# Shaping a nanobody against a Bacillales monooxygenase

The target is an antibiotic biosynthesis monooxygenase from Bacillales, possibly a single domain of it.

Target: MFVQMKYFIVLAGSSYKVIERFVRKQNEGPSSMEQQQGFLSRELYVKKVDVNKEEVVVLIYWASEAQWQNYNDCLPVNDRLQVEQAELEKLDYIFECSYTNYRVKGGV

Starting nanobody, numbered sequentially: EVQLVESGGGLVQAGDSLRLSCTASGRTIDDLVVAWFRQAPGKEREFVSVIFWPGGVTDYADSVRGRFSISADSAKNTVYLQMNSLKPEDTAVYYCAVLYYDELFGIRSPRDYGHWGQGTQVTVSS

Co-folded model of the target and the binder:
């Protein structure tokens, strides 16, 4: 199993602005990522860190690294994850933005 | 301490609609994460829908997406679940819950929610 983590520290009261980027609206169909073979699930976590800051963690679960790599390699240049991260880092309510990948032992 | 009371459950036919209400007292819901969960007999509680009060951001389980709608009325301190096109598989006790997120909590995880209502029964006959 392969897990992608997107980690954010944001201004207090602003976590919903990050959350809304990673949830599907009522009347939206699955995103291109959610329709990809090997996509398993997306989980969202929130924490009030202190009076000034909140934490958001997005975990994206894939059956294998190869299936995630195929998805990422087929994205248009402007939709790739490093472009997404760079755009998010410019927002005035985002203090930290970090993308990390994990391999989960017990499979291939 | 927040207190939650669900209402609006009942016995209906497949294809019918119901609207559930979750009224909070003791605290306003305008800075909380409020969710609906459901539990069928012999099954674990499962996520149905969530609303983030700031900004009104919502999310839904895939099994209910397009049929159920969560909303809120701050003047009434109430969260609603509009359930359309009901199916027998929707039969469960429906619970509302709130998340204070003073630790790192999953918004779809029932174990992370600290305050629950008593539940309201929804039964959908075929």
């Amino acid at each position: 199993m392969f897990v992608q983590m997107k980690y954010f520290i944001v201004l207090a009261g602003s976590s919903y602005k990050v959350i809304e980027r990673f949830v599907r609206k009522q009347n939206e169909g699955p995103s291109s990522m959610e329709q990809q073979q090997g996509f398993l699930s997306r989980e969202l976590y929130v924490k009030k860190v202190d009076v000034n800051k909140e934490e958001v963690v997005v975990l994206i679960y894939w059956a294998s690294e190869a299936q995630w790599q195929n998805y990422n390699d087929c994205l248009p240049v402007n939709d790739r994850l490093q472009v997404e991260q760079a755009e998010l880092e410019k927002l005035d309510y985002i203090f930290e933005c970090s993308y990390t990948n994990y391999r989960v032992k017990g499979g291939v | 301490e927040v207190q939650l009371v669900e209402s609006g459950g009942g016995l209906v036919q497949a294809g019918d609609s119901l609207r559930l209400s979750c009224t909070a007292s003791g605290r306003t819901i305008d800075d909380l994460v409020v969710a609906w969960f459901r539990q069928a007999p012999g099954k674990e509680r499962e996520f149905v829908s969530v609303i983030f009060w700031p900004g009104g951001v919502t999310d839904y389980a895939d099994s209910v997406r397009g049929r159920f709608s969560i909303s809120a009325d701050s003047a009434k301190n109430t969260v609603y679940l509009q359930m359309n096109s009901l199916k027998p598989e929707d039969t469960a006790v429906y619970y509302c819950a709130v998340l204070y997120y003073d630790e790192l909590f999953g918004i779809r995880s029932p174990r992370d929610y600290g305050h629950w209502g008593q539940g309201t029964q929804v039964t959908v006959s075929s």

All structures and binding effects here are presumably reasonable guesses from computation, and none has been measured.

## 1. L104D/G106L

In the binder's CDR3, Leu104 rests against target Tyr45, Val46, Lys47, Glu55 and Val57, while Gly106 grazes Leu44 and Tyr45. The candidate's predicted interaction loses strength against its parent, the starting design. No reliable pose emerges. Putting a carboxylate beside valines and a glutamate may be costly, though either swap could be responsible.

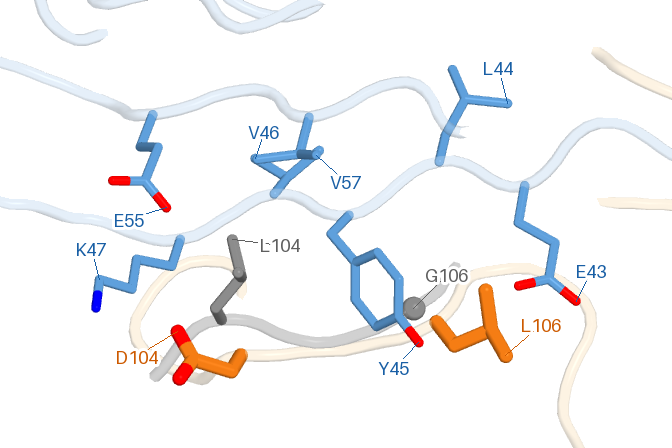
L104D/G106L beside target Tyr45, Val46 and Val57, with old side chains gray, new ones orange and target residues blue. Dashes in these pictures mark polar contacts in a single prediction; the discussion ignores those that don't recur across predictions.

## 2. P54I/I107M

Pro54 in CDR2 brushes target Gly13 and Tyr16. Ile107 in CDR3 contacts target Leu44 and Val46, with a backbone hydrogen bond to Leu44. The candidate's engagement likely fades. Both swaps are nonpolar, and without a dependable pose the contacts offer no explanation.

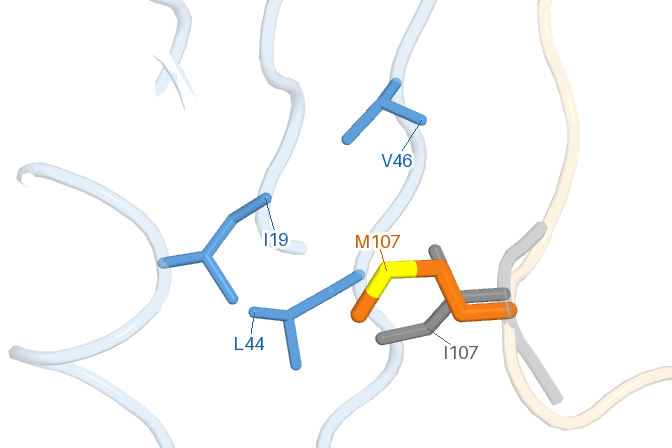
I107M with target Ile19, Leu44 and Val46.

## 3. F105Y

Phe105 in CDR3 hydrogen-bonds to target Val46, backbone to backbone. With this swap, recognition is predicted to improve, and the candidate becomes the parent. Tyr105 keeps that bond, and binder Phe52 gains contact with target Tyr16. The hydroxyl has no evident partner, so the benefit may be indirect.

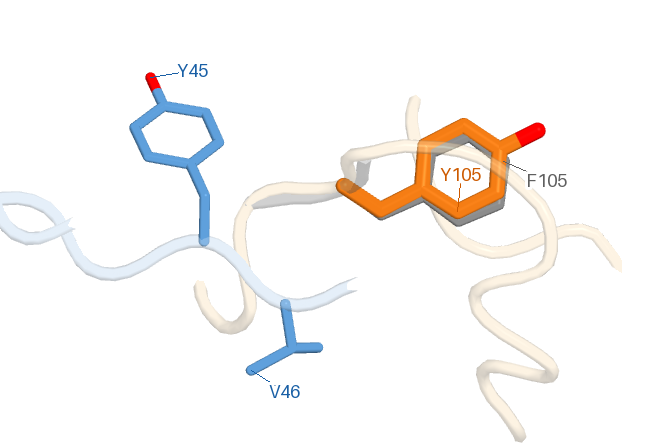
F105Y with target Tyr45 and Val46.

## 4. Y101F/G106S

Tyr101 in CDR3 lies along target Val46, Lys47 and Lys48, its backbone bonded to that of Lys48. Gly106 hardly reaches the target. The modelled interaction loses a great deal of strength, and the complex cannot be placed with confidence. The missing hydroxyl or reduced loop flexibility could be at fault.

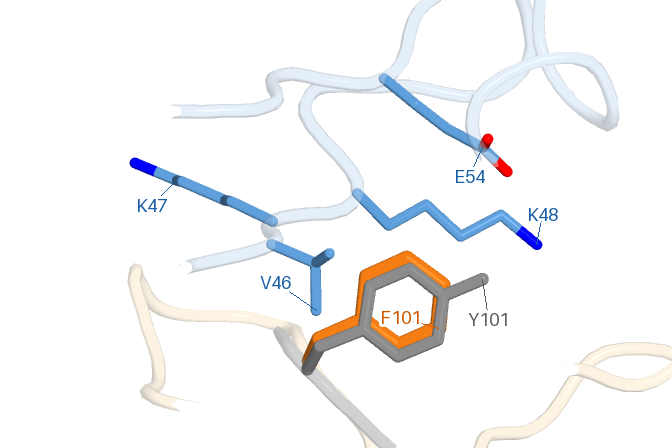
Y101F with target Val46, Lys47, Lys48 and Glu54.

## 5. Y101D/G106V

The same positions change: Tyr101, lying on target Val46 through Lys48, and Gly106, skimming Leu44 and Tyr45. Engagement likely fades sharply, again with no trustworthy pose. Aspartate might seem suited to the lysines, but it offers little packing surface, and target Glu54 is nearby. Valine's share is unknown.

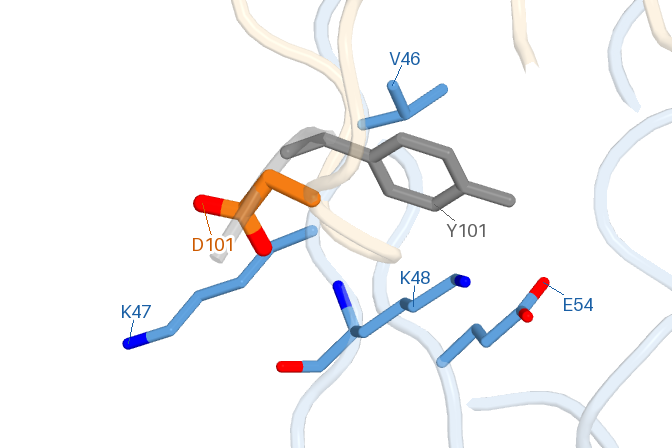
Y101D overlaid on the earlier design's pose, with target Val46, Lys47, Lys48 and Glu54.

## 6. G106Y

Only Gly106 changes, at its faint contact with target Leu44 and Tyr45. Recognition is expected to deteriorate severely, and no clear pose results. Perhaps the loop cannot accommodate this ring while its neighbor is Tyr105.

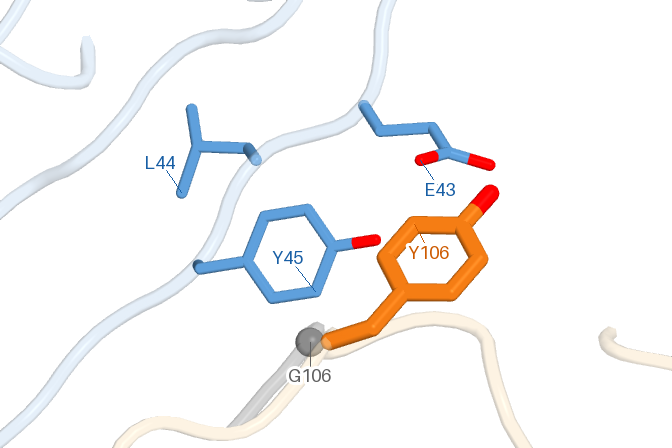
G106Y with target Glu43, Leu44 and Tyr45.

## 7. Y105A/G106Y

Tyr105 holds target Val46 through its backbone, and Gly106 still skims Leu44 and Tyr45. The predicted interaction gains strength, making this the new parent. Ala105 preserves the bond, and Tyr106 settles against target Glu43 and Tyr45. Binder Phe52 loses target Val46, and Leu104 loses Val46 and Lys47.

This candidate differs from the previous one only at position 105. Trimming that side chain plausibly lets the loop accept the neighboring ring.

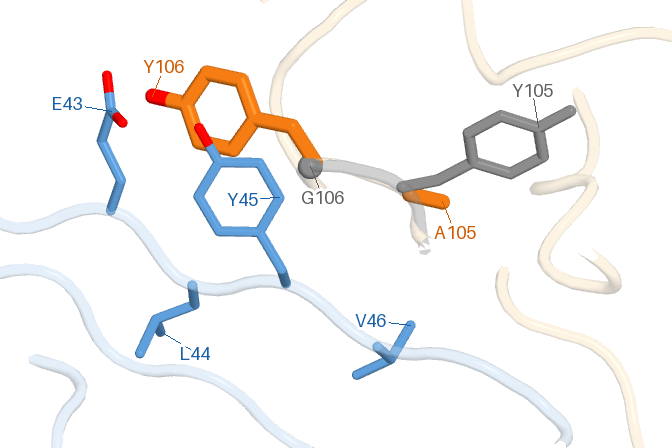
Y105A/G106Y with target Glu43, Leu44, Tyr45 and Val46.

## 8. P54H/D59V

In CDR2, Pro54 just reaches target Tyr16, and Asp59 lies against Val23. Engagement likely fades. His54 contacts target Gly13 and Tyr16 and hydrogen-bonds to Glu54, while Val59 keeps Val23. Binder Leu104 gains target Val46 and Val57, but Phe52 loses Tyr16. That loss, or the cost of partly burying a polar histidine, may outweigh the gains.

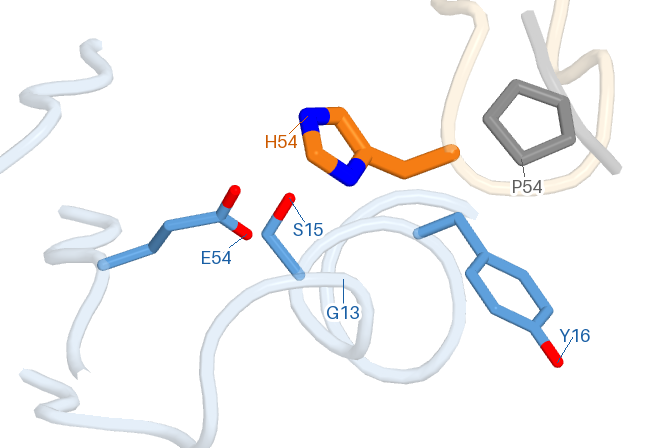
P54H with target Gly13, Ser15, Tyr16 and Glu54.

## 9. L104F/Y106F

Leu104 now leans on target Tyr45, and Tyr106 on Glu43 and Tyr45. Recognition is predicted to deteriorate. Phe104 exchanges Tyr45 for target Val46, Lys47, Glu55 and Val57, while Phe106 keeps tyrosine's partners. A rigid ring may fit less well than leucine, or the hydroxyl at 106 may matter.

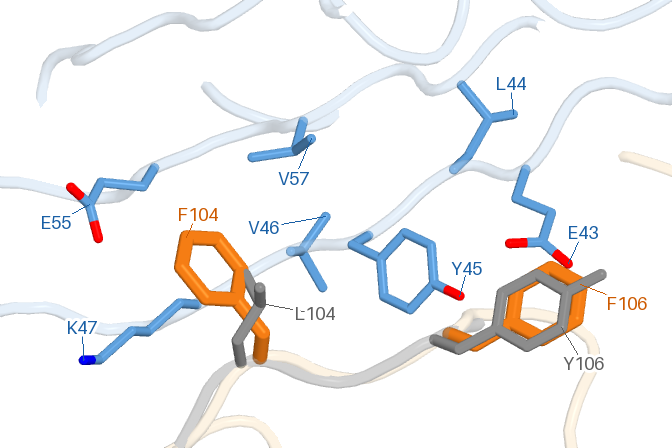
L104F/Y106F with target Glu43, Tyr45, Val46, Lys47, Glu55 and Val57.

## 10. F52Y/Y101R

Phe52 in CDR2 sits on target Tyr16 and Ile19, and Tyr101 on Val46 through Lys48. The computed interaction loses much of its strength. Tyr52 hydrogen-bonds to target Ser15 and touches Ile19 and Val46, but leaves Tyr16. Arg101 keeps the old contacts and adds a salt bridge to target Glu54. These polar bonds may not repay the cost of shedding water, or of placing arginine beside lysines.

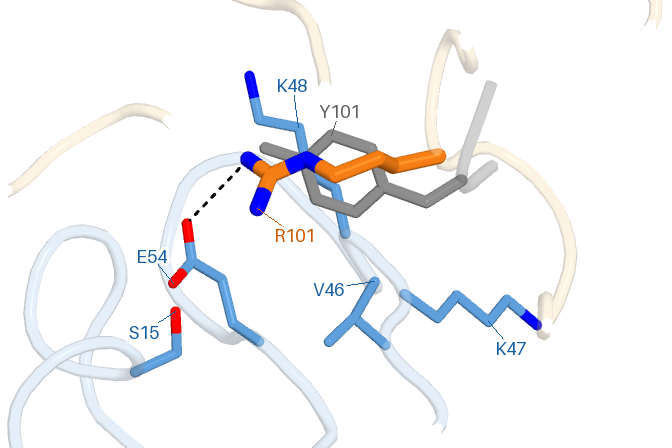
Y101R with target Ser15, Val46, Lys47, Lys48 and Glu54.

## 11. Y106G/R108S

Tyr106 covers target Glu43 and Tyr45, while Arg108 in CDR3 has no lasting partner. Engagement likely remains steady, and the parent stays. Gly106 only brushes target Leu44 and Tyr45, and Ser108 finds no partner either. Unless serine compensates, the ring at 106 appears dispensable, which suggests that Ala105 drove the earlier gain.

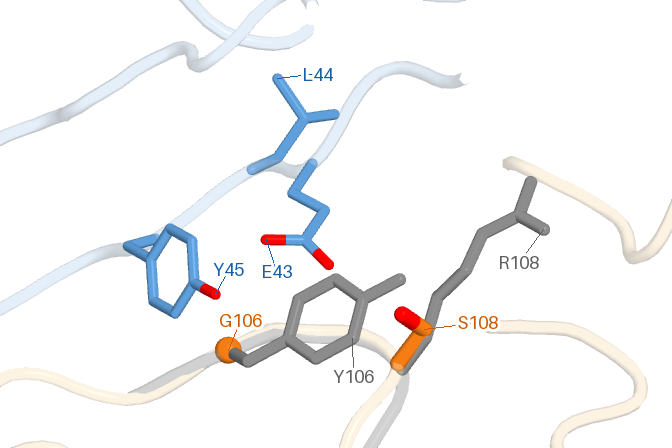
Y106G/R108S with target Glu43, Leu44 and Tyr45.

## 12. Y101G

This swap removes the side chain that Tyr101 lays across target Val46, Lys47 and Lys48. Recognition is expected to deteriorate greatly. The backbone bond to Lys48 survives, but the packing goes, and binder Phe52 loses target Tyr16. Extra contacts from Leu104 do not compensate. Position 101 seemingly needs a side chain to cover the strand and perhaps steady the loop.

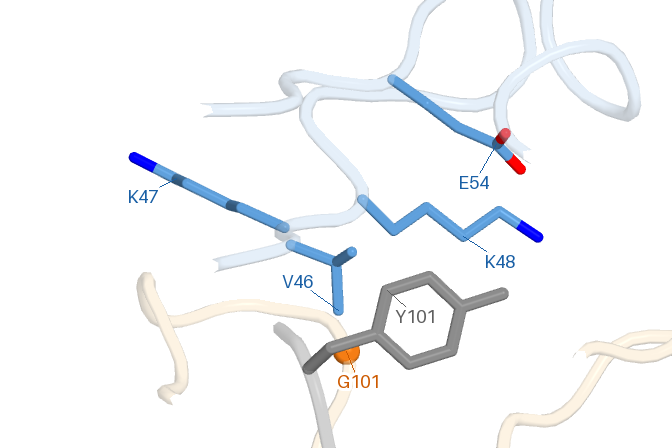
Y101G with target Val46, Lys47, Lys48 and Glu54.

## 13. P54L/Y101M

Pro54 grazes target Tyr16, and Tyr101 spans Val46 through Lys48. The predicted interaction gains strength, and both swaps pass into the new parent. Leu54 nestles against target Gly13 and Tyr16, while Met101 keeps tyrosine's partners and backbone bond. Binder Phe52 and Leu104 regain target Val46, and Leu104 also reaches Val57.

Leucine may supply packing without histidine's polarity, and flexible methionine may suit the lysines' hydrocarbon stems. Neither swap is tested alone, so the credit cannot be divided.

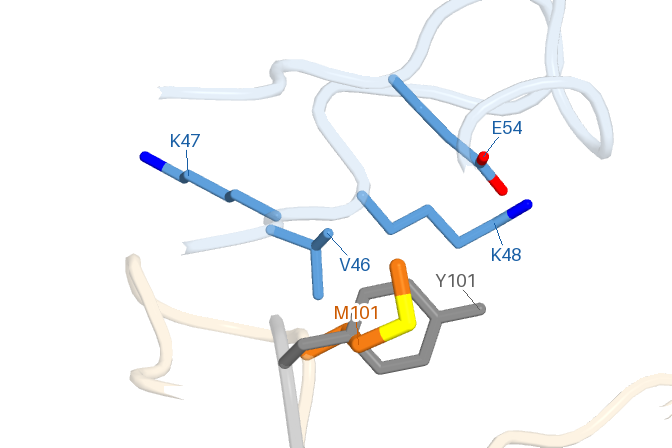
Y101M with target Val46, Lys47, Lys48 and Glu54.

## 14. A105I

Ala105 meets target Val46 through a backbone hydrogen bond. The candidate's engagement likely fades markedly. Ile105 keeps the bond, binder Met101 gains target Glu54, and Leu104 gains Lys47 and Glu55, so the contacts do not explain the decline. A branched side chain may crowd the loop beside Tyr106.

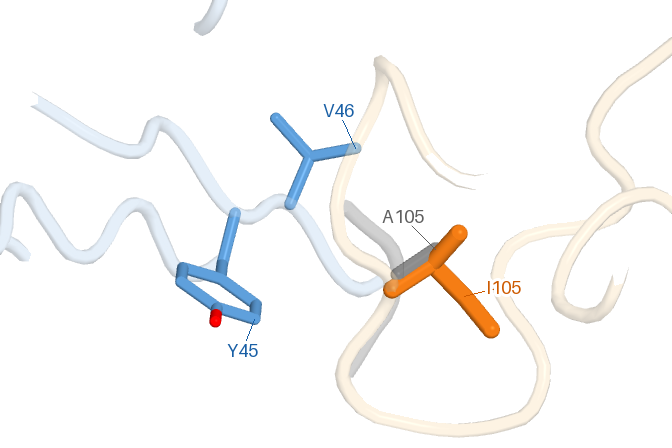
A105I with target Tyr45 and Val46.

## 15. D102A/L104N

Asp102 in CDR3 lightly touches target Lys47 and Lys48, while Leu104 lies on Tyr45, Val46 and Val57. Recognition is predicted to deteriorate steeply, with no credible pose. As with aspartate earlier, a polar residue at 104 may suit this nonpolar patch poorly. Removing a negative charge near the lysines could also contribute.

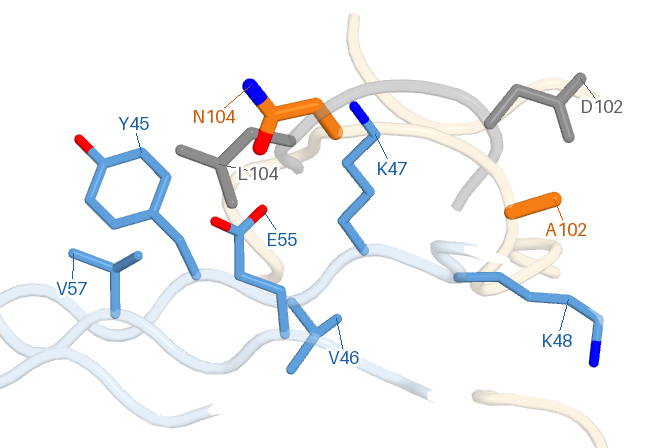
D102A/L104N overlaid on the earlier design's pose, with target Tyr45, Val46, Lys47, Lys48 and Val57.

## 16. L99F/Y106L

Leu99 in CDR3 just meets target Val46, and Tyr106 rests on Glu43 and Tyr45. The modelled interaction loses a large part of its strength. Phe99 presses on Val46 and Leu106 keeps tyrosine's partners, so lost contacts are not the explanation. Crowding at 99 or strain at 106 is possible.

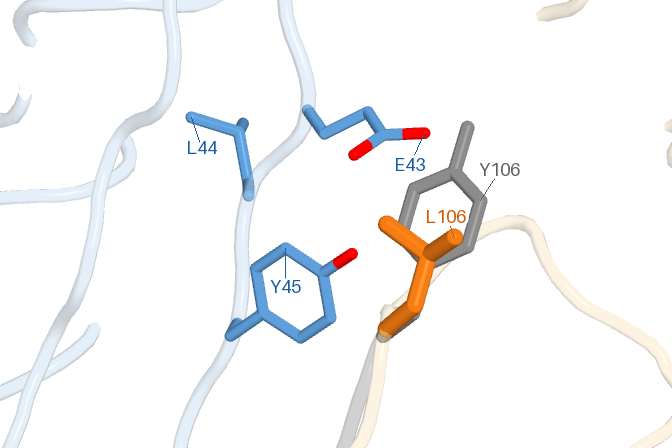
Y106L with target Glu43, Leu44 and Tyr45.

## 17. G55V/A105E

Gly55 in CDR2 brushes target Tyr16, and Ala105 bonds to the backbone of Val46. Engagement likely fades drastically, leaving the pose uncertain. Valine may disturb a turn that relies on glycine, or glutamate may bring unwelcome bulk and charge to 105.

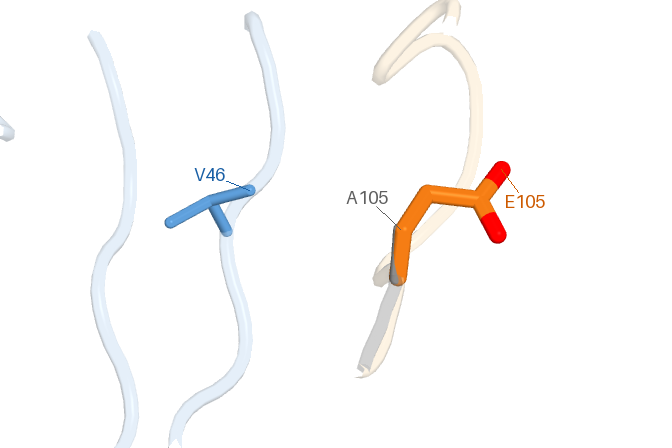
A105E with target Val46.

## 18. F52D/L99V

Phe52 bridges target Tyr16, Ile19 and Val46, while Leu99 sits at the edge of Val46. Recognition is expected to deteriorate badly, and no convincing pose appears. Replacing a ring with a charge on this nonpolar surface is the likelier cause, though the swaps are not separated.

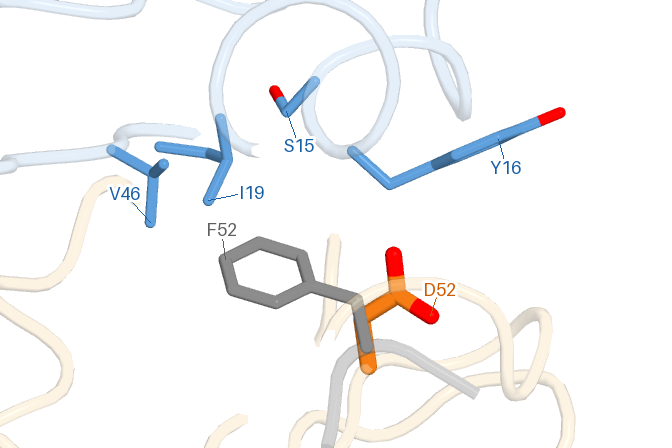
F52D overlaid on the earlier design's pose, with target Ser15, Tyr16, Ile19 and Val46.

## What this target wants

The best design is candidate 13, which carries P54L/Y101M/F105A/G106Y. It has a confidently modelled interface and is predicted to bind far better than the start.

Final nanobody: EVQLVESGGGLVQAGDSLRLSCTASGRTIDDLVVAWFRQAPGKEREFVSVIFWLGGVTDYADSVRGRFSISADSAKNTVYLQMNSLKPEDTAVYYCAVLYMDELAYIRSPRDYGHWGQGTQVTVSS

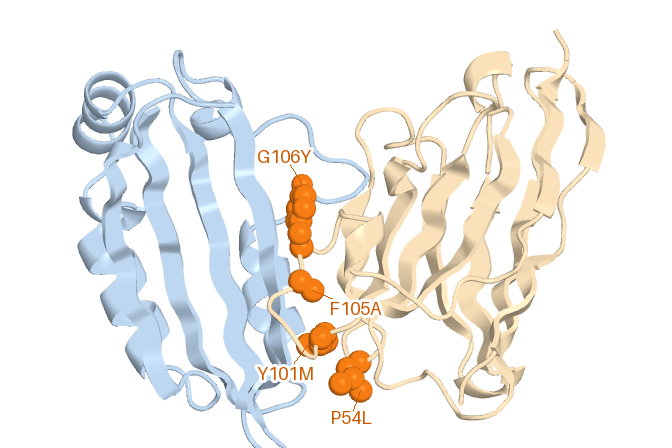
The final complex, with the target pale blue, the binder pale orange and the changed side chains as orange spheres.

The predictions favor a CDR3 that runs along the target's strand, with backbone bonds from binder 101, 105 and 107 to target Lys48, Val46 and Leu44. They favor a substantial uncharged side chain at 101, methionine or tyrosine, with leucine at 104 and isoleucine at 107. Position 105 does best small, while 106 accepts glycine or, beside Ala105, tyrosine.

In CDR2, they favor nonpolar Phe52 and Leu54 around target Tyr16. Binder Val57 and Asp59 also contact the target's helical region, and the framework adds a salt bridge from Asp62 to target Arg24 and contacts from Tyr60, Arg65 and Phe68 to Gln26. Of these supporting positions, only 59 is varied.

The clearest things to avoid, on single-swap evidence, are glycine at 101, isoleucine at 105 and tyrosines at both 105 and 106. Paired swaps also argue against polar residues at 52 and 104 and charges at 101. Added contacts or hydrogen bonds do not by themselves mean stronger predicted binding.